# Side-chain changes in an antibody Fv against a MoaD/ThiS family protein

The surface covered by the binder comprised two helical segments of the target, a strand lying between them in sequence, and the adjoining loops. The target was a MoaD/ThiS family protein from Alkalicoccobacillus, possibly a single domain of it, and the binder was an antibody Fv. All structures and binding outcomes described here were computed, and none was measured.

Target sequence: MITVKCFASIEEQIGKHNLEFDYENTTVSKIIDLIEQRHAISLESVMIAVNEEYASLDTMVKPGDIIALIPPVSGG

Starting design: VH: QVQLQESGPGLVKPSQTLSLTCTVSGYSSSGYGNWNWIRQHPGKGLEWIGYISSIGITKYNPSLKSRVTISRDTSKNQFSLKLSSVTAADTAVYYCARFEEGLAYWGQGTLVTVSS VL: DVVMTQSPLSLPVTLGQPASISCRSSQSVLNYKTDYSLEWFQQRPGQSPRLLIYGTSKRASGVPDRFSGSGSGTDFTLKISRVEAEDVGVYYCYQFGPEGNTFGQGTKLEIK

Predicted structure:
């Protein structure tokens, strides 16, 4: 299971702290695209961490990895 | 365990508004997933009507969009379908369903007949 | 609007033989192709539909391993390796995405 942790406004938009995905050898961008398409939300400006390290959309993920979706610092 | 149950009139007159409610048990209707209405005309396939998201965003089938409203009443743990200006072509079995990644929960379906 | 076109619409099969159902999306799906947005539902006679396959190829909980899904882009396939009597019903592909959410027309599987 790949776990996605949703914080602050992202948790509010999705309605859940943790999402679980049963995929192998995929990218952060594919997991994000799935979330956006199913929930009709935009995650374009989120900060991304994989296993507590900053990551990009093309970062590879595998079962056991944790993707953190962190909203940008609000300028208002 | 999650259960969904459709309720509402089984007979609606032409030009009236079809109104159905889905009662959710074992889970919050404002919880994760999208909360769908889907219909099936007699002897035909499934047609997606629309959904309401956990945060109240709605998305509708473009062919029905002008006549459809989906809403939620979290205090009753329910979400609802209104379809205005119905005709005999709207006669169908109507399902409510909760979809999420790798899971789908369907109600048992309710037949709504549009007839004079 | 994304149109999902299934083939065949009627599929008579001998028990124990394989079955294959095709689902093709219209051109607009090409710009939103994550294989993760394609699902298959089964509707047995007199029952509500149930999820069979998600993410193009992943079996939902409780689905026998004789069911498999594959495909990418615009072309997707559901296969049953050995058809059993309980497999009688109608099979629908389903996609979700920014252009809308759409079921295919359905494929009626019957035992001949």

Binder residues carry the prefix H: (heavy chain) or L: (light chain) and are numbered sequentially along each chain; target residues have no prefix. Each trial was compared with the parent sequence, the best design up to that point. The starting design could not be placed on the target with confidence.

## Trial 1: H:N34Q, H:E100S and L:Y36K

In silico, H:N34Q, H:E100S and L:Y36K together lowered affinity for the target. They lengthened an amide in CDR-H1, removed an acid from CDR-H3 and replaced a CDR-L1 aromatic ring with a positive charge. Neither design had a reliable pose, so contacts offered no explanation, and the parent sequence was kept.

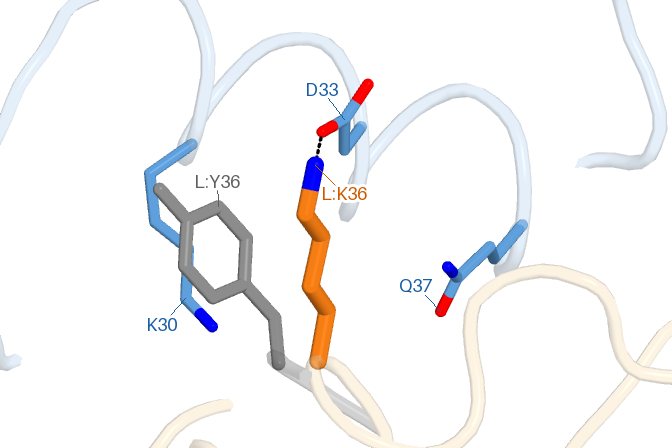
L:Y36K near target Lys30, Asp33 and Gln37, with the old binder laid onto the new pose (old side chain gray, new orange, target blue). These views use one predicted model apiece and draw its polar contacts as dashes; the text goes by what most predictions agree on, which may be fewer bonds.

## Trial 2: H:F99Y

H:F99Y gave a worse predicted binder. The change added a hydroxyl to a CDR-H3 ring, but the complex remained too uncertain to reveal why this mattered. H:Phe99 was retained.

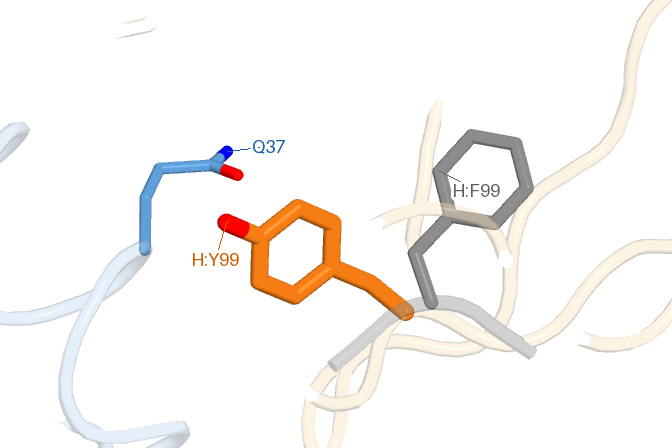
H:F99Y near target Gln37, with the old binder laid onto the new pose.

## Trial 3: H:S30T, H:G102K and L:E99D

For H:S30T, H:G102K and L:E99D, the model indicated improved binding. Contacts could now be assigned, and H:Lys102 in CDR-H3 grazed Met1, Glu20 and Asp22, where a positive charge may have suited the acidic surface. H:Thr30 in CDR-H1 and L:Asp99 in CDR-L3 made no consistent contact. Their individual effects could not be separated, and all three entered the parent sequence.

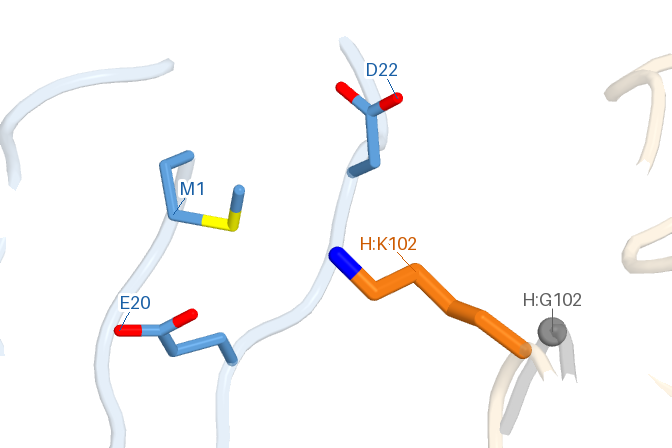
H:G102K with target Met1, Glu20 and Asp22.

## Trial 4: H:S53F, H:K102I and L:Y36R

The predicted grip of the H:S53F, H:K102I and L:Y36R variant loosened greatly. In the parent sequence, L:Tyr36 lay against Tyr23, Thr26, Lys30 and Leu34 and hydrogen-bonded to Thr26. H:Ser53 in CDR-H2 skimmed His39, and H:Lys102 brushed the acidic patch. The variant had no dependable pose and was discarded. Loss of the tyrosine ring was a plausible cause, although the added bulk or the lost lysine could also have contributed.

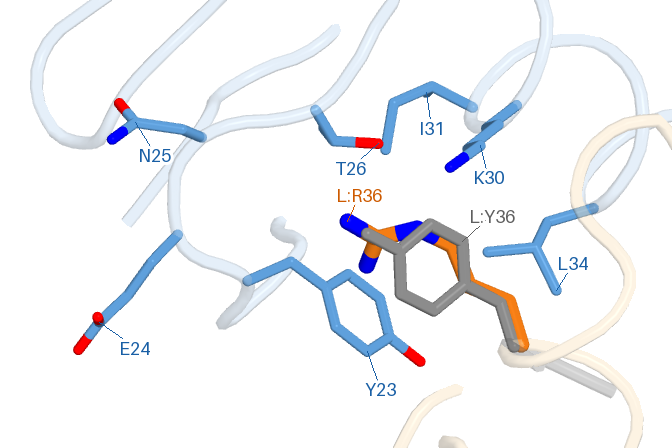
L:Y36R laid onto the earlier pose, near target Tyr23, Thr26, Lys30 and Leu34.

## Trial 5: H:F99E, L:K33V and L:G55M

In silico, H:F99E, L:K33V and L:G55M sharply reduced affinity. L:Lys33 in CDR-L1 had rested on Asp33, while H:Phe99 lightly touched Arg38 and L:Gly55 in CDR-L2 grazed Tyr23. The variant could not be placed reliably and was dropped. Valine lacked the reach and charge of lysine, but any of the three changes might have been responsible.

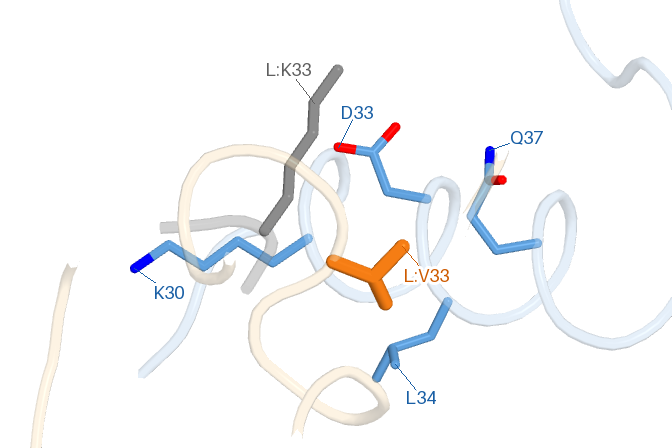
L:K33V laid onto the earlier pose, near target Lys30, Asp33, Leu34 and Gln37.

## Trial 6: L:F96R

L:F96R produced a much worse predicted binder. L:Phe96 in CDR-L3 had packed against Leu34, Gln37 and Arg38, and no trustworthy pose survived its replacement. Arginine probably covered the leucine poorly while bringing a like charge close to Arg38. The phenylalanine stayed.

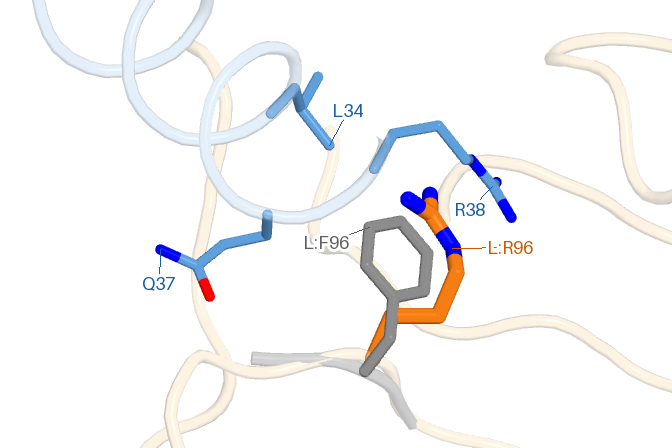
L:F96R laid onto the earlier pose, near target Leu34, Gln37 and Arg38.

## Trial 7: H:S54G

The model output for H:S54G was improved binding. H:Ser54 in CDR-H2 had hydrogen-bonded to the backbone of Ile14, whereas glycine made no persistent contact. The contacts therefore did not explain the gain, though glycine may have let the loop settle more easily. The change joined the parent sequence.

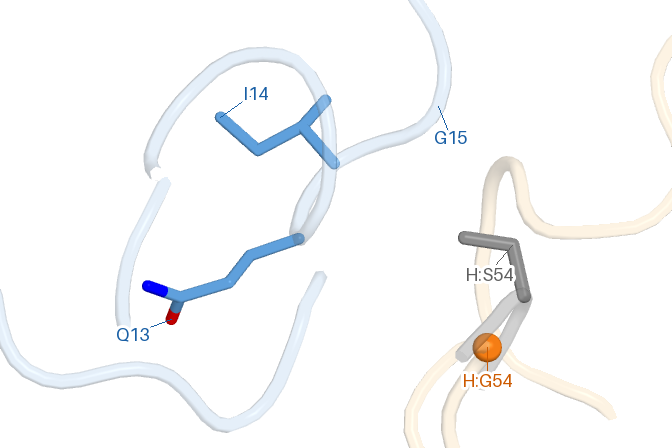
H:S54G with target Gln13, Ile14 and Gly15.

## Trial 8: H:E101D

The modelled grip of the H:E101D variant weakened markedly. H:Glu101 in CDR-H3 had lain against Phe21 and hydrogen-bonded to His39, but with aspartate the pose became uncertain. Since the charge was conserved, the missing methylene group suggested that reach mattered here. Glutamate was kept.

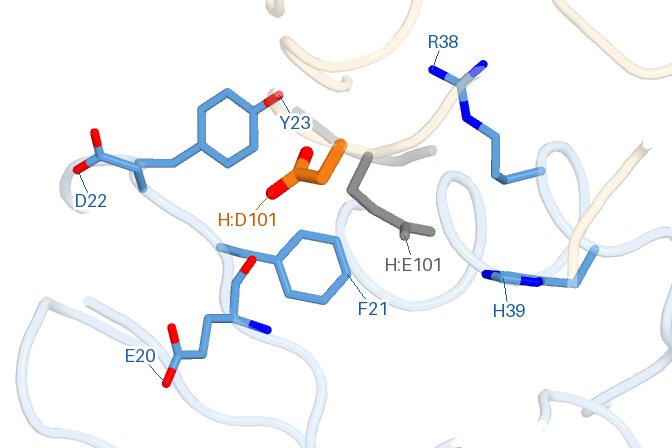
H:E101D laid onto the earlier pose, near target Phe21, Arg38 and His39.

## Trial 9: H:G33H, L:D35H and L:G97V

In silico, H:G33H, L:D35H and L:G97V greatly lowered affinity. H:Gly33 in CDR-H1 had just reached Arg38 and His39, L:Gly97 in CDR-L3 had skimmed Gln37, and L:Asp35 in CDR-L1 had no stable contact. The variant lacked a credible pose and was set aside. Side chains at the two glycine positions may have crowded the target or strained the loops, but neither change was tested alone.

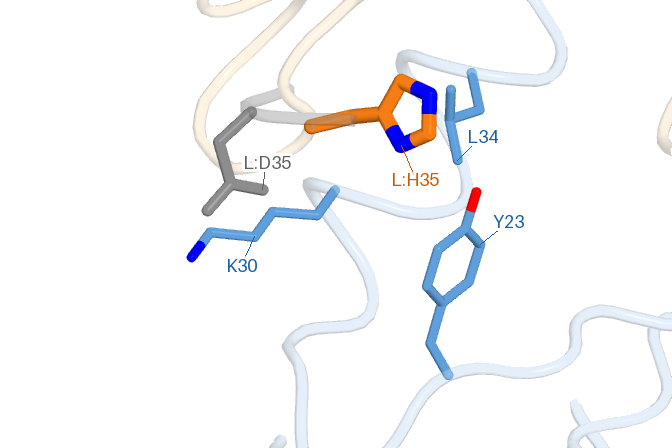
L:D35H laid onto the earlier pose, near target Tyr23, Lys30 and Leu34.

## Trial 10: H:Y51N, H:E100Q and L:Y54N

H:Y51N, H:E100Q and L:Y54N yielded a far poorer predicted binder. H:Tyr51 in CDR-H2 had hydrogen-bonded to the Gln37 backbone and rested on Ala40. H:Glu100 had bonded to Arg38 through its own backbone, and framework L:Tyr54 had brushed Asp22 and Tyr23. No reliable pose remained, perhaps because two rings and a negative charge were removed at once. The parent sequence stood.

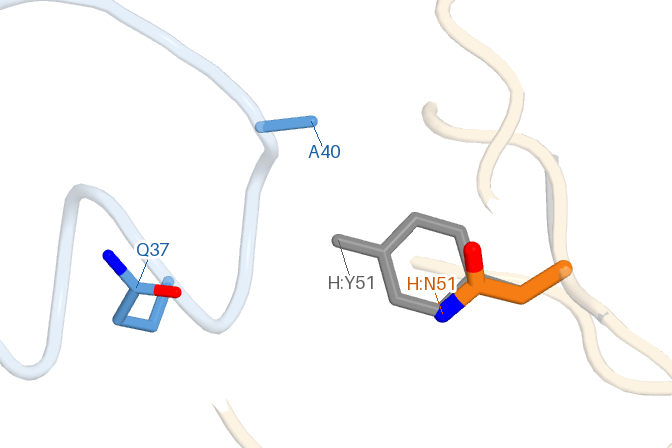
H:Y51N laid onto the earlier pose, near target Gln37 and Ala40.

## Trial 11: L:D35P, L:S37L and L:P98I

For L:D35P, L:S37L and L:P98I, the model reported greatly improved binding. Two polar CDR-L1 residues without lasting contacts became nonpolar partners of the helix, with L:Pro35 against Lys30 and L:Leu37 against Gln37. In CDR-L3, L:Ile98 lost the contact that proline had made with Gln37.

The heavy chain contacts also changed. H:Tyr32 gained Arg38 and left Lys16, while the H:Gly33 backbone hydrogen-bonded to His39 and H:Ser53 to the His39 backbone. H:Tyr51 left Ala40, and H:Glu101 lost its bond to His39. Covering the aliphatic parts of Lys30 and Gln37 may have seated the whole Fv better, although no change was isolated. All three were carried forward.

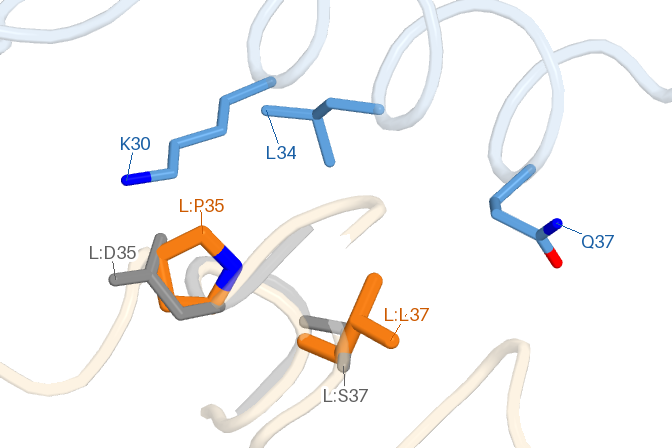
L:S37L and L:D35P with target Lys30, Leu34 and Gln37.

## Trial 12: L:T34D

The computed grip of the L:T34D variant loosened considerably. L:Thr34 in CDR-L1 had hydrogen-bonded to the Lys30 backbone and packed against Lys30 and Asp33. Aspartate held none of these contacts, possibly because it could not donate that bond and was repelled by Asp33. The pose shifted, with H:Tyr32 leaving Ile14, Leu19 and Arg38 for Glu12, and H:Tyr27 meeting Gly15. Threonine was retained.

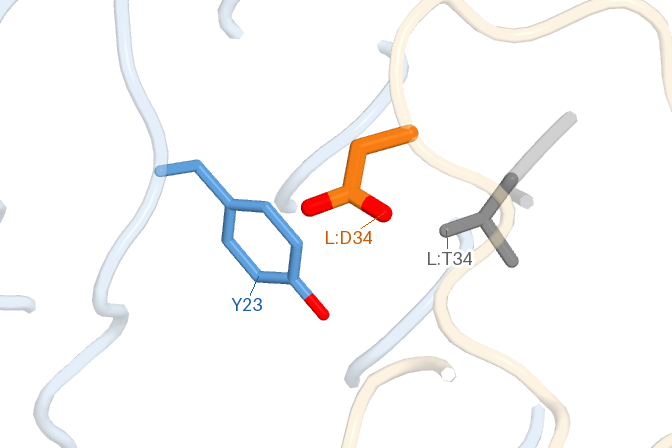
L:T34D near target Tyr23, with the old binder laid onto the new pose.

## Trial 13: H:E101D, H:L103F and L:K33H

In silico, H:E101D, H:L103F and L:K33H substantially reduced affinity. H:Asp101 preserved the Phe21 contact and the salt bridge that glutamate now made with Arg38, but lost its packing against Leu34 and Arg38. L:His33 lay against Lys30 instead of Asp33, and neither residue at H:103 in CDR-H3 engaged the target steadily. The hydrogen bonds from H:Gly33 and H:Ser53 to His39 also disappeared. The result agreed with trial 8 without isolating the aspartate, and the variant was rejected.

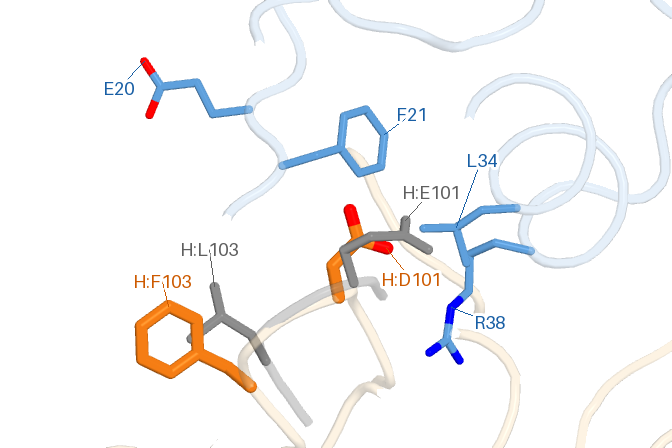
H:E101D and H:L103F with target Glu20, Phe21, Leu34 and Arg38.

## Trial 14: H:Y32T, L:K33W and L:L37R

H:Y32T, L:K33W and L:L37R made a much weaker predicted binder. H:Tyr32 in CDR-H1 had nestled among Ile14, Leu19, Ile35, Arg38 and His39, with a backbone-to-backbone hydrogen bond to Ile14. L:Lys33 had contacted Asp33, and L:Leu37 had contacted Gln37. The variant could not be positioned with confidence and was not kept. Threonine was probably too small for the tyrosine's site, though the light chain changes may have shared the cost.

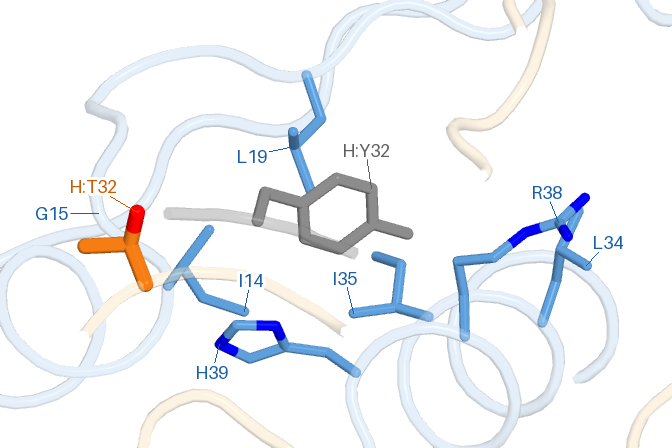
H:Y32T laid onto the earlier pose, near target Ile14, Leu19, Ile35, Arg38 and His39.

## Trial 15: L:K33H

The model output for L:K33H alone was impaired binding. Lysine had packed against Asp33, whereas the shorter, largely neutral histidine only grazed Asp33 and Gln37, suggesting that length or charge was useful. L:Tyr36 gained Lys30, but H:Glu101 lost its Leu34 contact and its Arg38 salt bridge. The decline was smaller than in trial 13, implying that the heavy chain changes there had added to it. Lysine was kept.

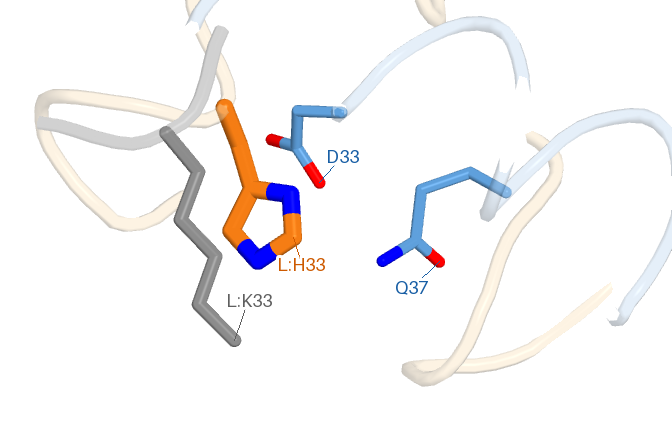
L:K33H with target Asp33 and Gln37.

## The final design and the preferences of the target

The best design was that of trial 11, carrying H:S30T, H:S54G, H:G102K, L:D35P, L:S37L, L:P98I and L:E99D. It was predicted to bind far better than the starting design, with moderate confidence in its interface.

Final design: VH: QVQLQESGPGLVKPSQTLSLTCTVSGYSSTGYGNWNWIRQHPGKGLEWIGYISGIGITKYNPSLKSRVTISRDTSKNQFSLKLSSVTAADTAVYYCARFEEKLAYWGQGTLVTVSS VL: DVVMTQSPLSLPVTLGQPASISCRSSQSVLNYKTPYLLEWFQQRPGQSPRLLIYGTSKRASGVPDRFSGSGSGTDFTLKISRVEAEDVGVYYCYQFGIDGNTFGQGTKLEIK

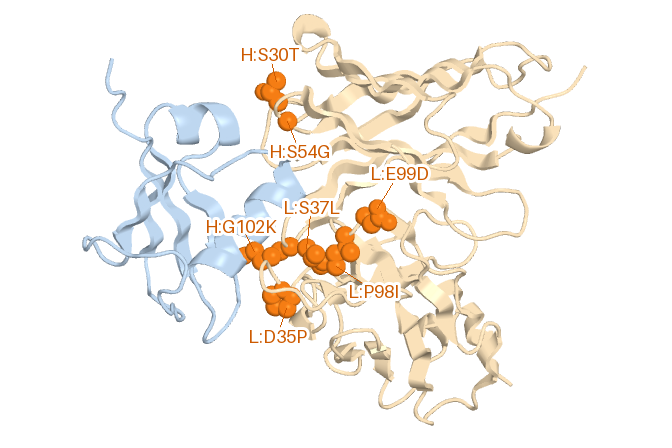
The final complex, with the target pale blue, the binder pale orange and side chains that differ from the start as orange spheres.

The predictions favored close coverage of the target helix from Lys30 to His39. On the light chain, this meant an aromatic ring at L:96 over Leu34, Gln37 and Arg38, and a tyrosine at L:36 against Tyr23, Thr26 and Leu34. Beside Lys30 and Asp33, they preferred a small hydrogen-bond donor at L:34 and lysine at L:33. Nonpolar residues at L:35 and L:37 were supported as part of a combined change.

On the heavy chain, the predictions favored the full length of H:Glu101, which reached Phe21 and Leu34 and paired with Arg38, as did L:Glu39. The large ring of H:Tyr32 occupied the site around Ile14, Leu19 and Ile35. Small residues at H:33 and H:53 bonded to His39, and glycine was preferred to serine at H:54. H:Ile55 and H:Ile57, which were never varied, covered Gln13 and the stretch from His39 to Ile41.

The clearest changes to avoid were arginine at L:96, aspartate at L:34 or H:101, and histidine at L:33. Replacing the interface tyrosines or enlarging H:Gly33 and L:Gly97 was also disfavored, though only in combination with other changes.